Mutations in a minibinder against a Rathayibacter cupin domain

A tyrosine on one strand of the target, a ChrR-like cupin domain-containing protein from Rathayibacter, offered the starting binder both a ring to lie against and a hydroxyl for hydrogen bonding. Nothing was measured in the laboratory: every structure and every effect was computed.

Target sequence: MLNQSEHSVPVLFRTLANGGFGESALTFEPLTSDGRSGVEIHRLYTAAETGGSAAAVVRYLPGATAKTHRHTGHELIYVVSGELETEAGRHPAGSLLSLSPDSVHTPRSPLGCLALVVWEKAVQPL

Starting binder, 85 residues: GKESLASLLEELERATDEREFRRAVREAFRFLFDMVKSFLKNNPSGHVFSPDDPDDSDPLAAAIAALEIILEIIIDFEERRRRRR

A model of the two together, with the target as the first chain:
């Protein structure tokens, strides 16, 4: 076991940190549900495929917003680049958000951001 | 079998077709999700780790490192897939 001074957040994406996240390799499509504006998604796997869980890379263009919405399951959001705003404040690149079931949030991104999102139980469109 | 985050990441790196890759990604995220939930079980409103708060350097840092590795592997796989015919 290392001493109490061990560092916990090494830089693992130096290539990505140079402004080259590599999103050109991803295929984004508009995500307009929940009143979203300026939001795009690259799906990694979907609730239709898994029966519940899903994961995606979500791109918020500068000024992107979404309406307040409620999650039915646990959700993880890792901010890859840029900044995501929620009721809890501003979350720059490197931030990890863990949203409990039935939580409500109203995301926006005035500066734009890219986020990895993992849903334990993806909300199906109504 | 000996299932660990390291072995799941190795499986993900070795995946060569899209079906195998998607299964490996899902399994890695499930493991990571369970790890984060176990850490945060006493936080009903959620938890935010920020790079501007160095006091969040404990087990969540391991989860962040894993997320970054998984994302890099995903990008590499997608780049190789798009370069194929």
């Amino acid at each position: 076991m290392l001493n109490q001074s061990e560092h916990s957040v090494p830089v693992l994406f130096r290539t990505l940190a140079n402004g080259g996240f590599g999103e050109s390799a991803l295929t984004f499509e508009p995500l307009t549900s929940d009143g979203r504006s300026g939001v795009e998604i690259h799906r990694l796997y979907t609730a239709a495929e898994t029966g519940g869980s899903a994961a995606a890379v979500v791109r918020y263009l500068p000024g992107a917003t979404a309406k307040t919405h409620r999650h039915t399951g646990h959700e993880l959001i890792y901010v890859v680049s840029g900044e995501l705003e929620t009721e809890a404040g501003r979350h720059p690149a490197g931030s990890l958000l863990s949203l409990s079931p039935d939580s409500v949030h109203t995301p926006r991104s005035p500066l734009g951001c890219l986020a990895l999102v993992v849903w334990e139980k993806a909300v199906q469109p109504l | 079998g000996k299932e660990s985050l390291a072995s799941l990441l190795e499986e993900l790196e070795r995946a060569t077709d899209e079906r195998e890759f998607r299964r490996a990604v899902r399994e890695a995220f499930r493991f990571l999700f369970d790890m984060v939930k176990s850490f945060l079980k006493n936080n009903p409103s959620g938890h935010v780790f920020s790079p501007d708060d160095p006091d969040d350097s404990d087990p969540l840092a391991a989860a962040i490192a894993a997320l970054e590795i998984i994302l890099e592997i995903i990008i590499d796989f997608e780049e190789r897939r798009r370069r194929r015919r």

The binder's third helix met this tyrosine, Tyr78, while its second helix covered the target's Tyr45, Leu76 and Val118. Between the helices, a short binder strand paired with the target's backbone. Each mutant was compared with the template, meaning the best design up to that point.

(1) Asparagine in place of the binder's His47 produced predicted binding equivalent to the template's. This loop residue lost its backbone hydrogen bond to the target's Ser98, while the binder's Glu78 gained a bond to the target's His42, possibly in compensation.

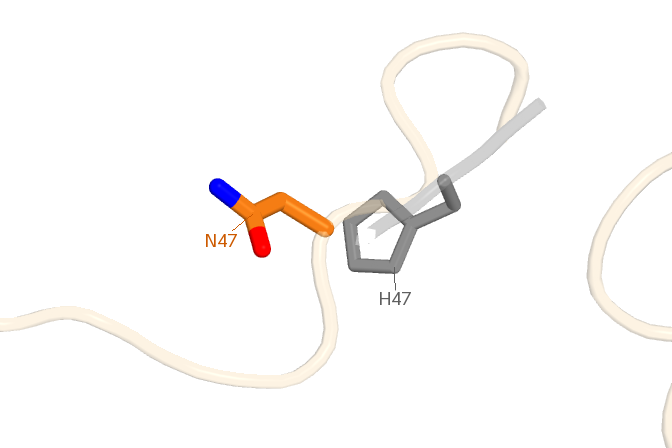
Asparagine in place of His47, with the old binder laid onto the new pose, the old side chain gray and the new orange; target residues, blue in these close-ups, are too distant to appear. Each close-up shows one of several predicted models, with close polar atoms joined by dashes; the text follows the consensus of the predictions, so the two can differ.

(2) The mutant with lysine in place of Ala65 was no different from the template in predicted binding. Neither residue, on the binder's third helix, made a lasting contact with the target, so the added charge apparently found no partner.

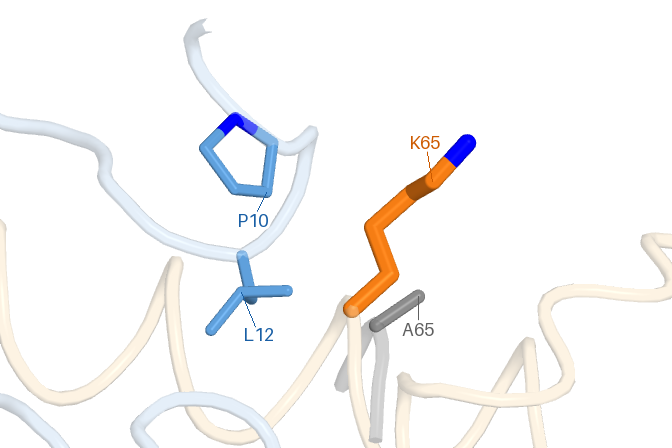
Lysine in place of Ala65, with the target's Pro10 and Leu12.

(3) With glutamine in place of Glu68, the modelled grip was no tighter or looser than before. This third-helix position kept its packing and hydrogen bond with the target's Tyr78, and exchanged the target's Phe13 for Leu12. An amide can also bond to a hydroxyl, which suggested that the charge was dispensable.

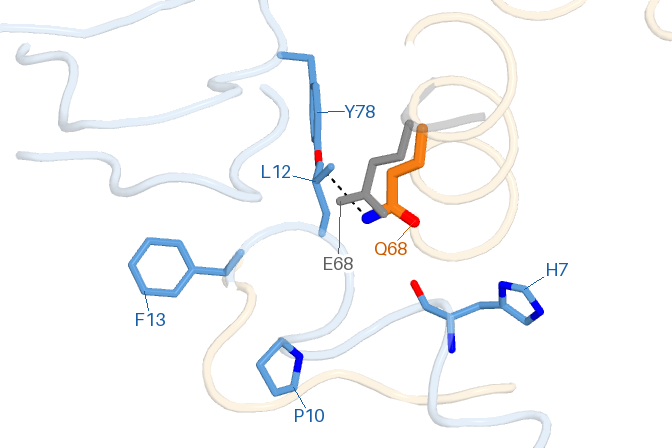
Glutamine in place of Glu68, with the target's Leu12, Phe13 and Tyr78.

(4) For leucine in place of Phe29, the computed verdict on binding was favorable, and this mutant became the template. From the binder's second helix, the phenylalanine had touched the target's Tyr45, Ala55, Leu116 and Val118, whereas leucine retained only Val118. The contacts did not explain the gain, although a smaller hydrophobic side chain may have fitted with less crowding.

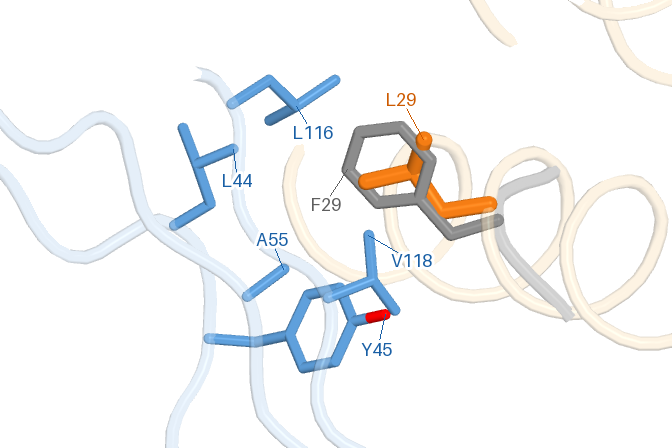
Leucine in place of Phe29, with the target's Tyr45, Ala55, Leu116 and Val118.

(5) Glutamine in place of Glu72 gave predicted binding on a par with the template's. On the binder's third helix, glutamate had only grazed the target's Leu12 and Thr15, and glutamine was similarly marginal against Thr15 and Leu16.

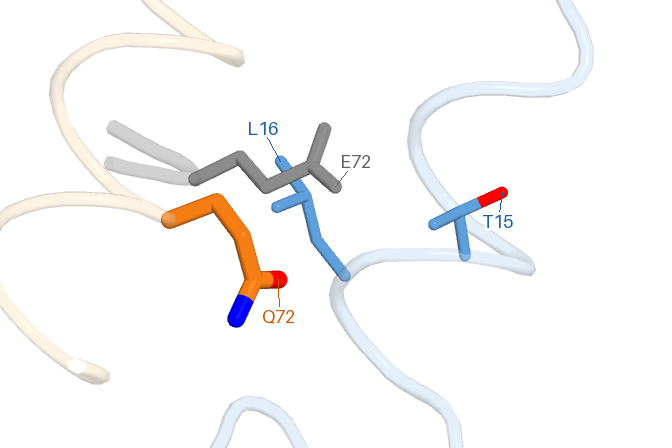
Glutamine in place of Glu72, with the target's Thr15 and Leu16.

(6) The mutant with aspartate in place of Glu72 was predicted to bind much as the template did. The shorter acid merely brushed the target's Leu12. Neither charge nor length seemed to matter at this peripheral position.

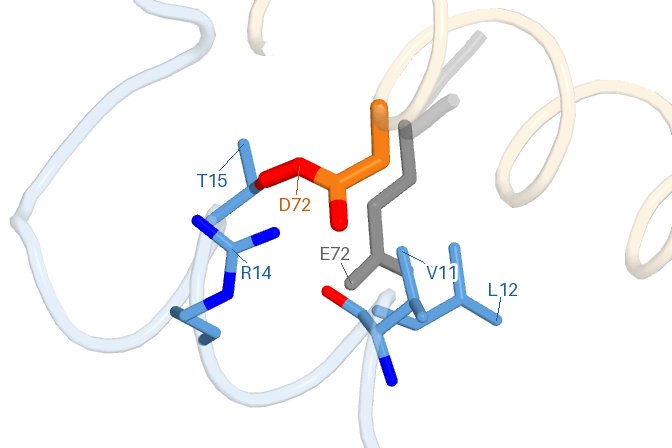
Aspartate in place of Glu72, with the target's Leu12 and Thr15.

(7) With arginine in place of Glu68, isoleucine in place of Glu79 and asparagine in place of Arg82, the predicted hold on the target was unchanged. All lay on the binder's third helix. Despite its reversed charge, Arg68 still bonded to the target's Tyr78, whose hydroxyl can both donate and accept. Ile79 kept the contact with the target's Ala25, and the hydrogen bond from position 82 moved from the backbone of the target's Ser24 to that of Ala25.

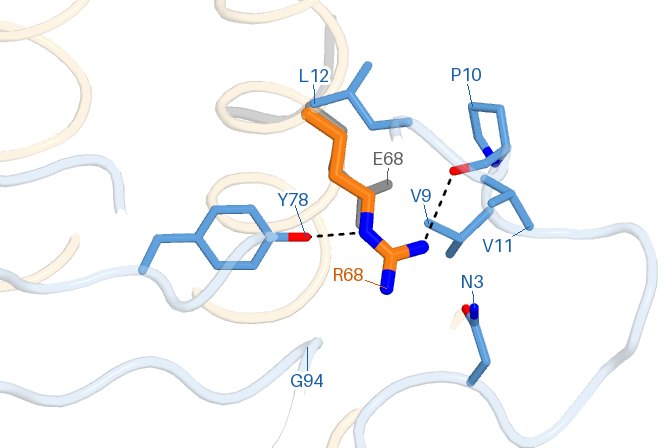
Arginine in place of Glu68, with the target's Leu12, Tyr78 and Gly94.

(8) For alanine in place of Leu71, the predicted effect on binding was neutral. The third-helix leucine had rested on the target's Tyr78 and Leu116, while alanine touched Val80 instead. The binder's Glu68 lost its hydrogen bond, but its Leu29 reached the target's Tyr45 and Leu116, so repacking may have offset the losses.

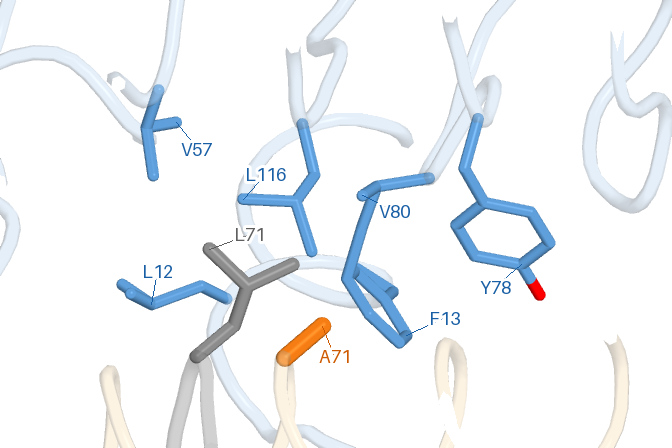
Alanine in place of Leu71, with the target's Tyr78, Val80 and Leu116.

(9) Aspartate in place of Glu68 left computed binding level with the template's. Although shorter, it preserved both the packing and the hydrogen bond with the target's Tyr78, as the other polar replacements had.

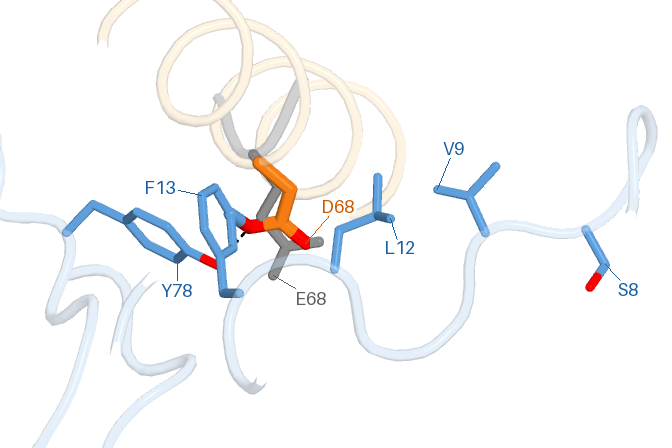
Aspartate in place of Glu68, with the target's Leu12, Phe13 and Tyr78.

(10) The mutant with methionine in place of Phe33, phenylalanine in place of Ile64 and aspartate in place of Glu68 was a stronger predicted binder, and became the template. On the second helix, Met33 kept the target's His74, Leu76, Val118 and Glu120 but released Glu75. On the third, Phe64 lay against the target's Tyr78 and Leu96, as isoleucine had, and Asp68 retained only its hydrogen bond. The pose shifted, and the binder's Phe49 lost its backbone bond to the target's Leu96. Because Asp68 alone had been neutral, the gain probably required the flexible methionine, the new aromatic ring or both.

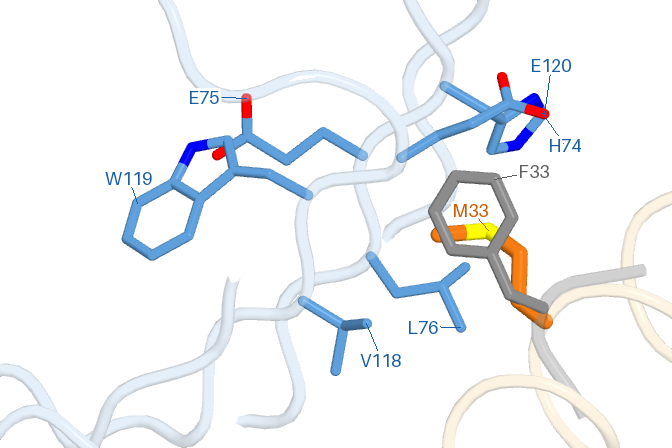
Methionine in place of Phe33, with the target's His74, Leu76, Val118 and Glu120.

(11) With leucine in place of Arg82, the modelled grip was neither firmer nor weaker. Near the end of the binder's third helix, arginine had formed hydrogen bonds with the target's Thr27 and the backbone of Ala25. In a shifted pose, leucine simply leaned on Ala25, suggesting that those bonds had contributed little.

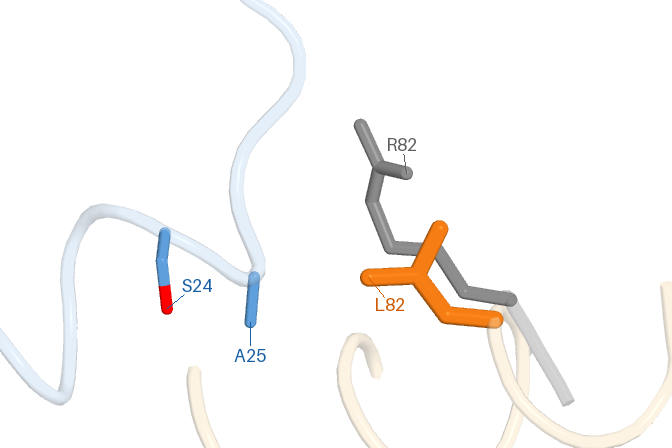
Leucine in place of Arg82, with the old binder laid onto the new pose and the target's Ser24 and Ala25.

(12) For tyrosine in place of Leu40, tyrosine in place of Phe64 and isoleucine in place of Leu67, the computed verdict was neutral. The pose shifted, and Tyr40, on the binder's second helix, settled against the target's Ser98, which leucine had hardly reached. On the third helix, Tyr64 kept the target's Tyr78 and Leu96, whereas Ile67 kept only Tyr78. Small gains and losses may have cancelled.

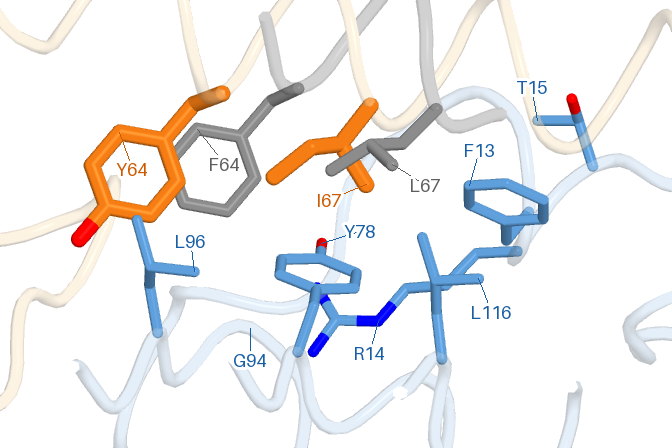
Tyrosine in place of Phe64 and isoleucine in place of Leu67, with the target's Tyr78, Leu96 and Leu116.

(13) Leucine in place of Phe49 yielded predicted binding comparable to the template's. In the template, this residue of the binder's strand had no persistent target contact. Leucine touched the target's Arg14, but the binder's Leu71 lost the target's Val80, leaving no evident net benefit.

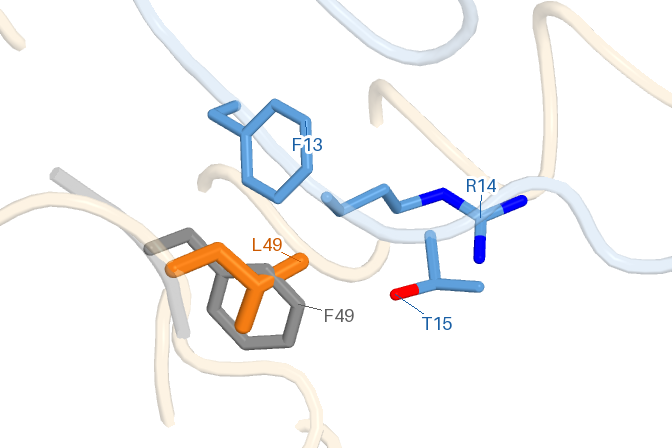
Leucine in place of Phe49, with the target's Phe13, Arg14 and Thr15.

(14) The mutant with isoleucine in place of Val36 matched the template in predicted binding. Both branched side chains packed from the second helix onto the target's Leu76. The pose shifted, restoring backbone bonds from the binder's His47 and Phe49 to the target's Ser98 and Leu96, while the binder's Arg82 lost the target's Thr27. Recovering the strand pairing was apparently not sufficient for a gain.

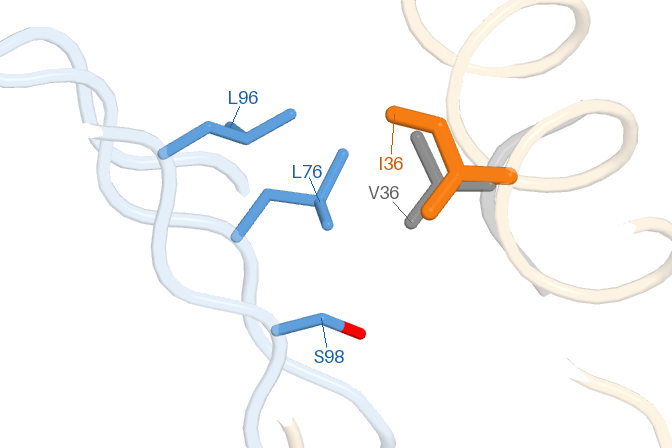
Isoleucine in place of Val36, with the target's Leu76, Leu96 and Ser98.

(15) With lysine in place of Pro51, the predicted grip was tighter than before, and this mutant became the template. The proline, in a loop after the binder's strand, had made no stable contact in the preceding template. Lysine formed a hydrogen bond with the target's Tyr78, packed on its Gly94 and made a backbone bond to that glycine. The pose shifted, and the binder's His47 and Val48 regained their hold on the target's strand edge. Proline lacks a backbone NH, so lysine plausibly helped both by extending the pairing and by supplying a long polar side chain.

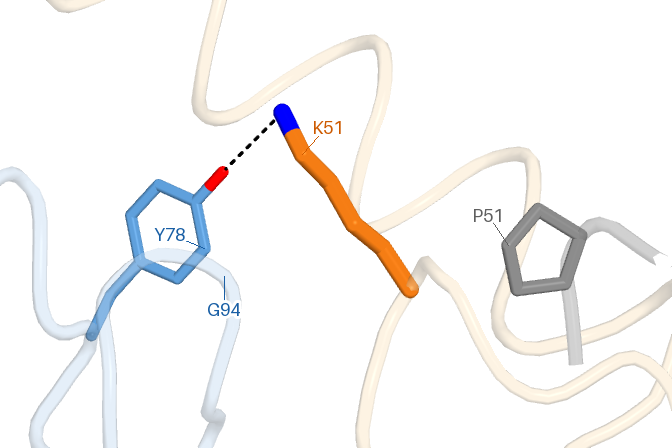
Lysine in place of Pro51, with the old binder laid onto the new pose and the target's Tyr78 and Gly94.

(16) For alanine in place of Val25, the expected effect on binding was neutral. This second-helix residue kept the target's Tyr45 but lost Leu44. The binder's Leu29 also reached that tyrosine, perhaps making up for the missing bulk.

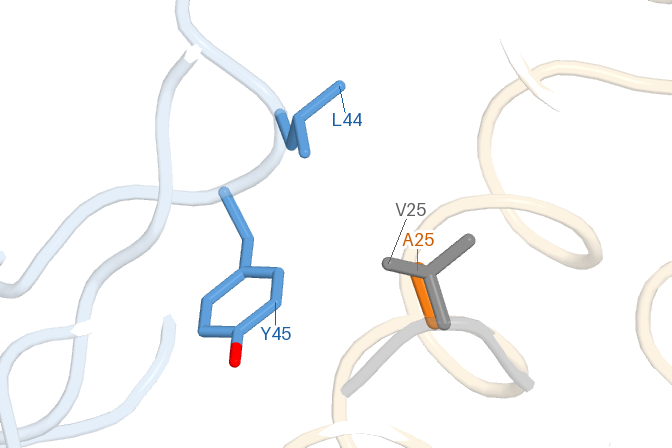
Alanine in place of Val25, with the target's Leu44 and Tyr45.

(17) Leucine in place of Phe49, isoleucine in place of Leu71 and leucine in place of Ile74 produced predicted binding equivalent to the template's. The binder's Leu49 kept the backbone bond to the target's Leu96 and also packed against it. On the third helix, Ile71 retained the target's Tyr78, Val80 and Leu116, while Leu74 added the target's Leu26 to Leu44. These hydrophobic exchanges seemed to preserve the existing fit.

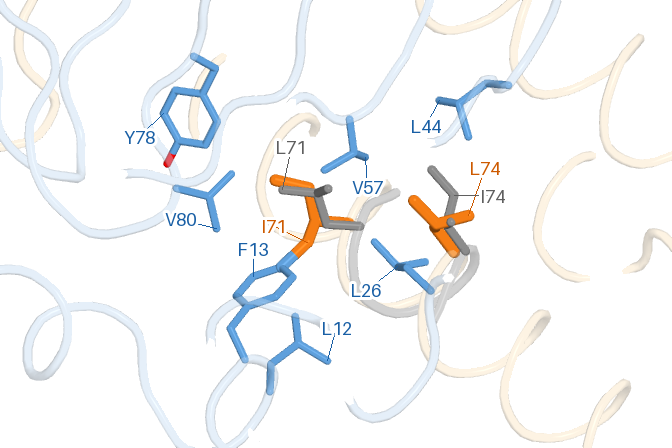
Isoleucine in place of Leu71 and leucine in place of Ile74, with the target's Leu26, Leu44, Tyr78 and Val80.

The best design was mutant 15, which carried Leu29, Met33, Lys51, Phe64 and Asp68. Its predicted binding was far better than that of the starting binder, and its interface was modelled with confidence.

Final binder: GKESLASLLEELERATDEREFRRAVREALRFLMDMVKSFLKNNPSGHVFSKDDPDDSDPLAAAFAALDIILEIIIDFEERRRRRR

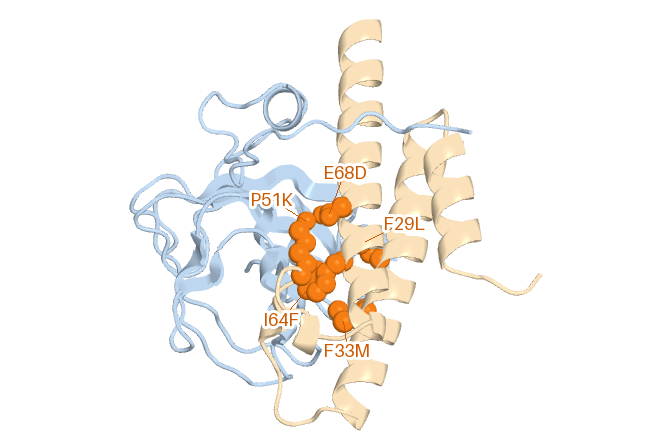
The final complex, with the target pale blue, the binder pale orange and the side chains that differ from the start as orange spheres.

The predictions favored a binder that surrounded the target's Tyr78 with hydrophobic side chains at positions 64, 67 and 71 and hydrogen-bonding ones at 51 and 68, with no particular charge required at 68. They also favored backbone pairing from binder positions 47, 49 and 51 to the target's Ser98, Leu96 and Gly94. Over the target's Leu76 and Val118, the best design used non-aromatic hydrophobic residues at 29, 33 and 36, flanked by untested salt bridges from its Arg22 and Lys37 to the target's Glu49 and Glu120. The choices to avoid, by comparison, were phenylalanine at binder position 29 and proline at 51, while the mutations tried at 65, 72 and 82 offered no predicted advantage.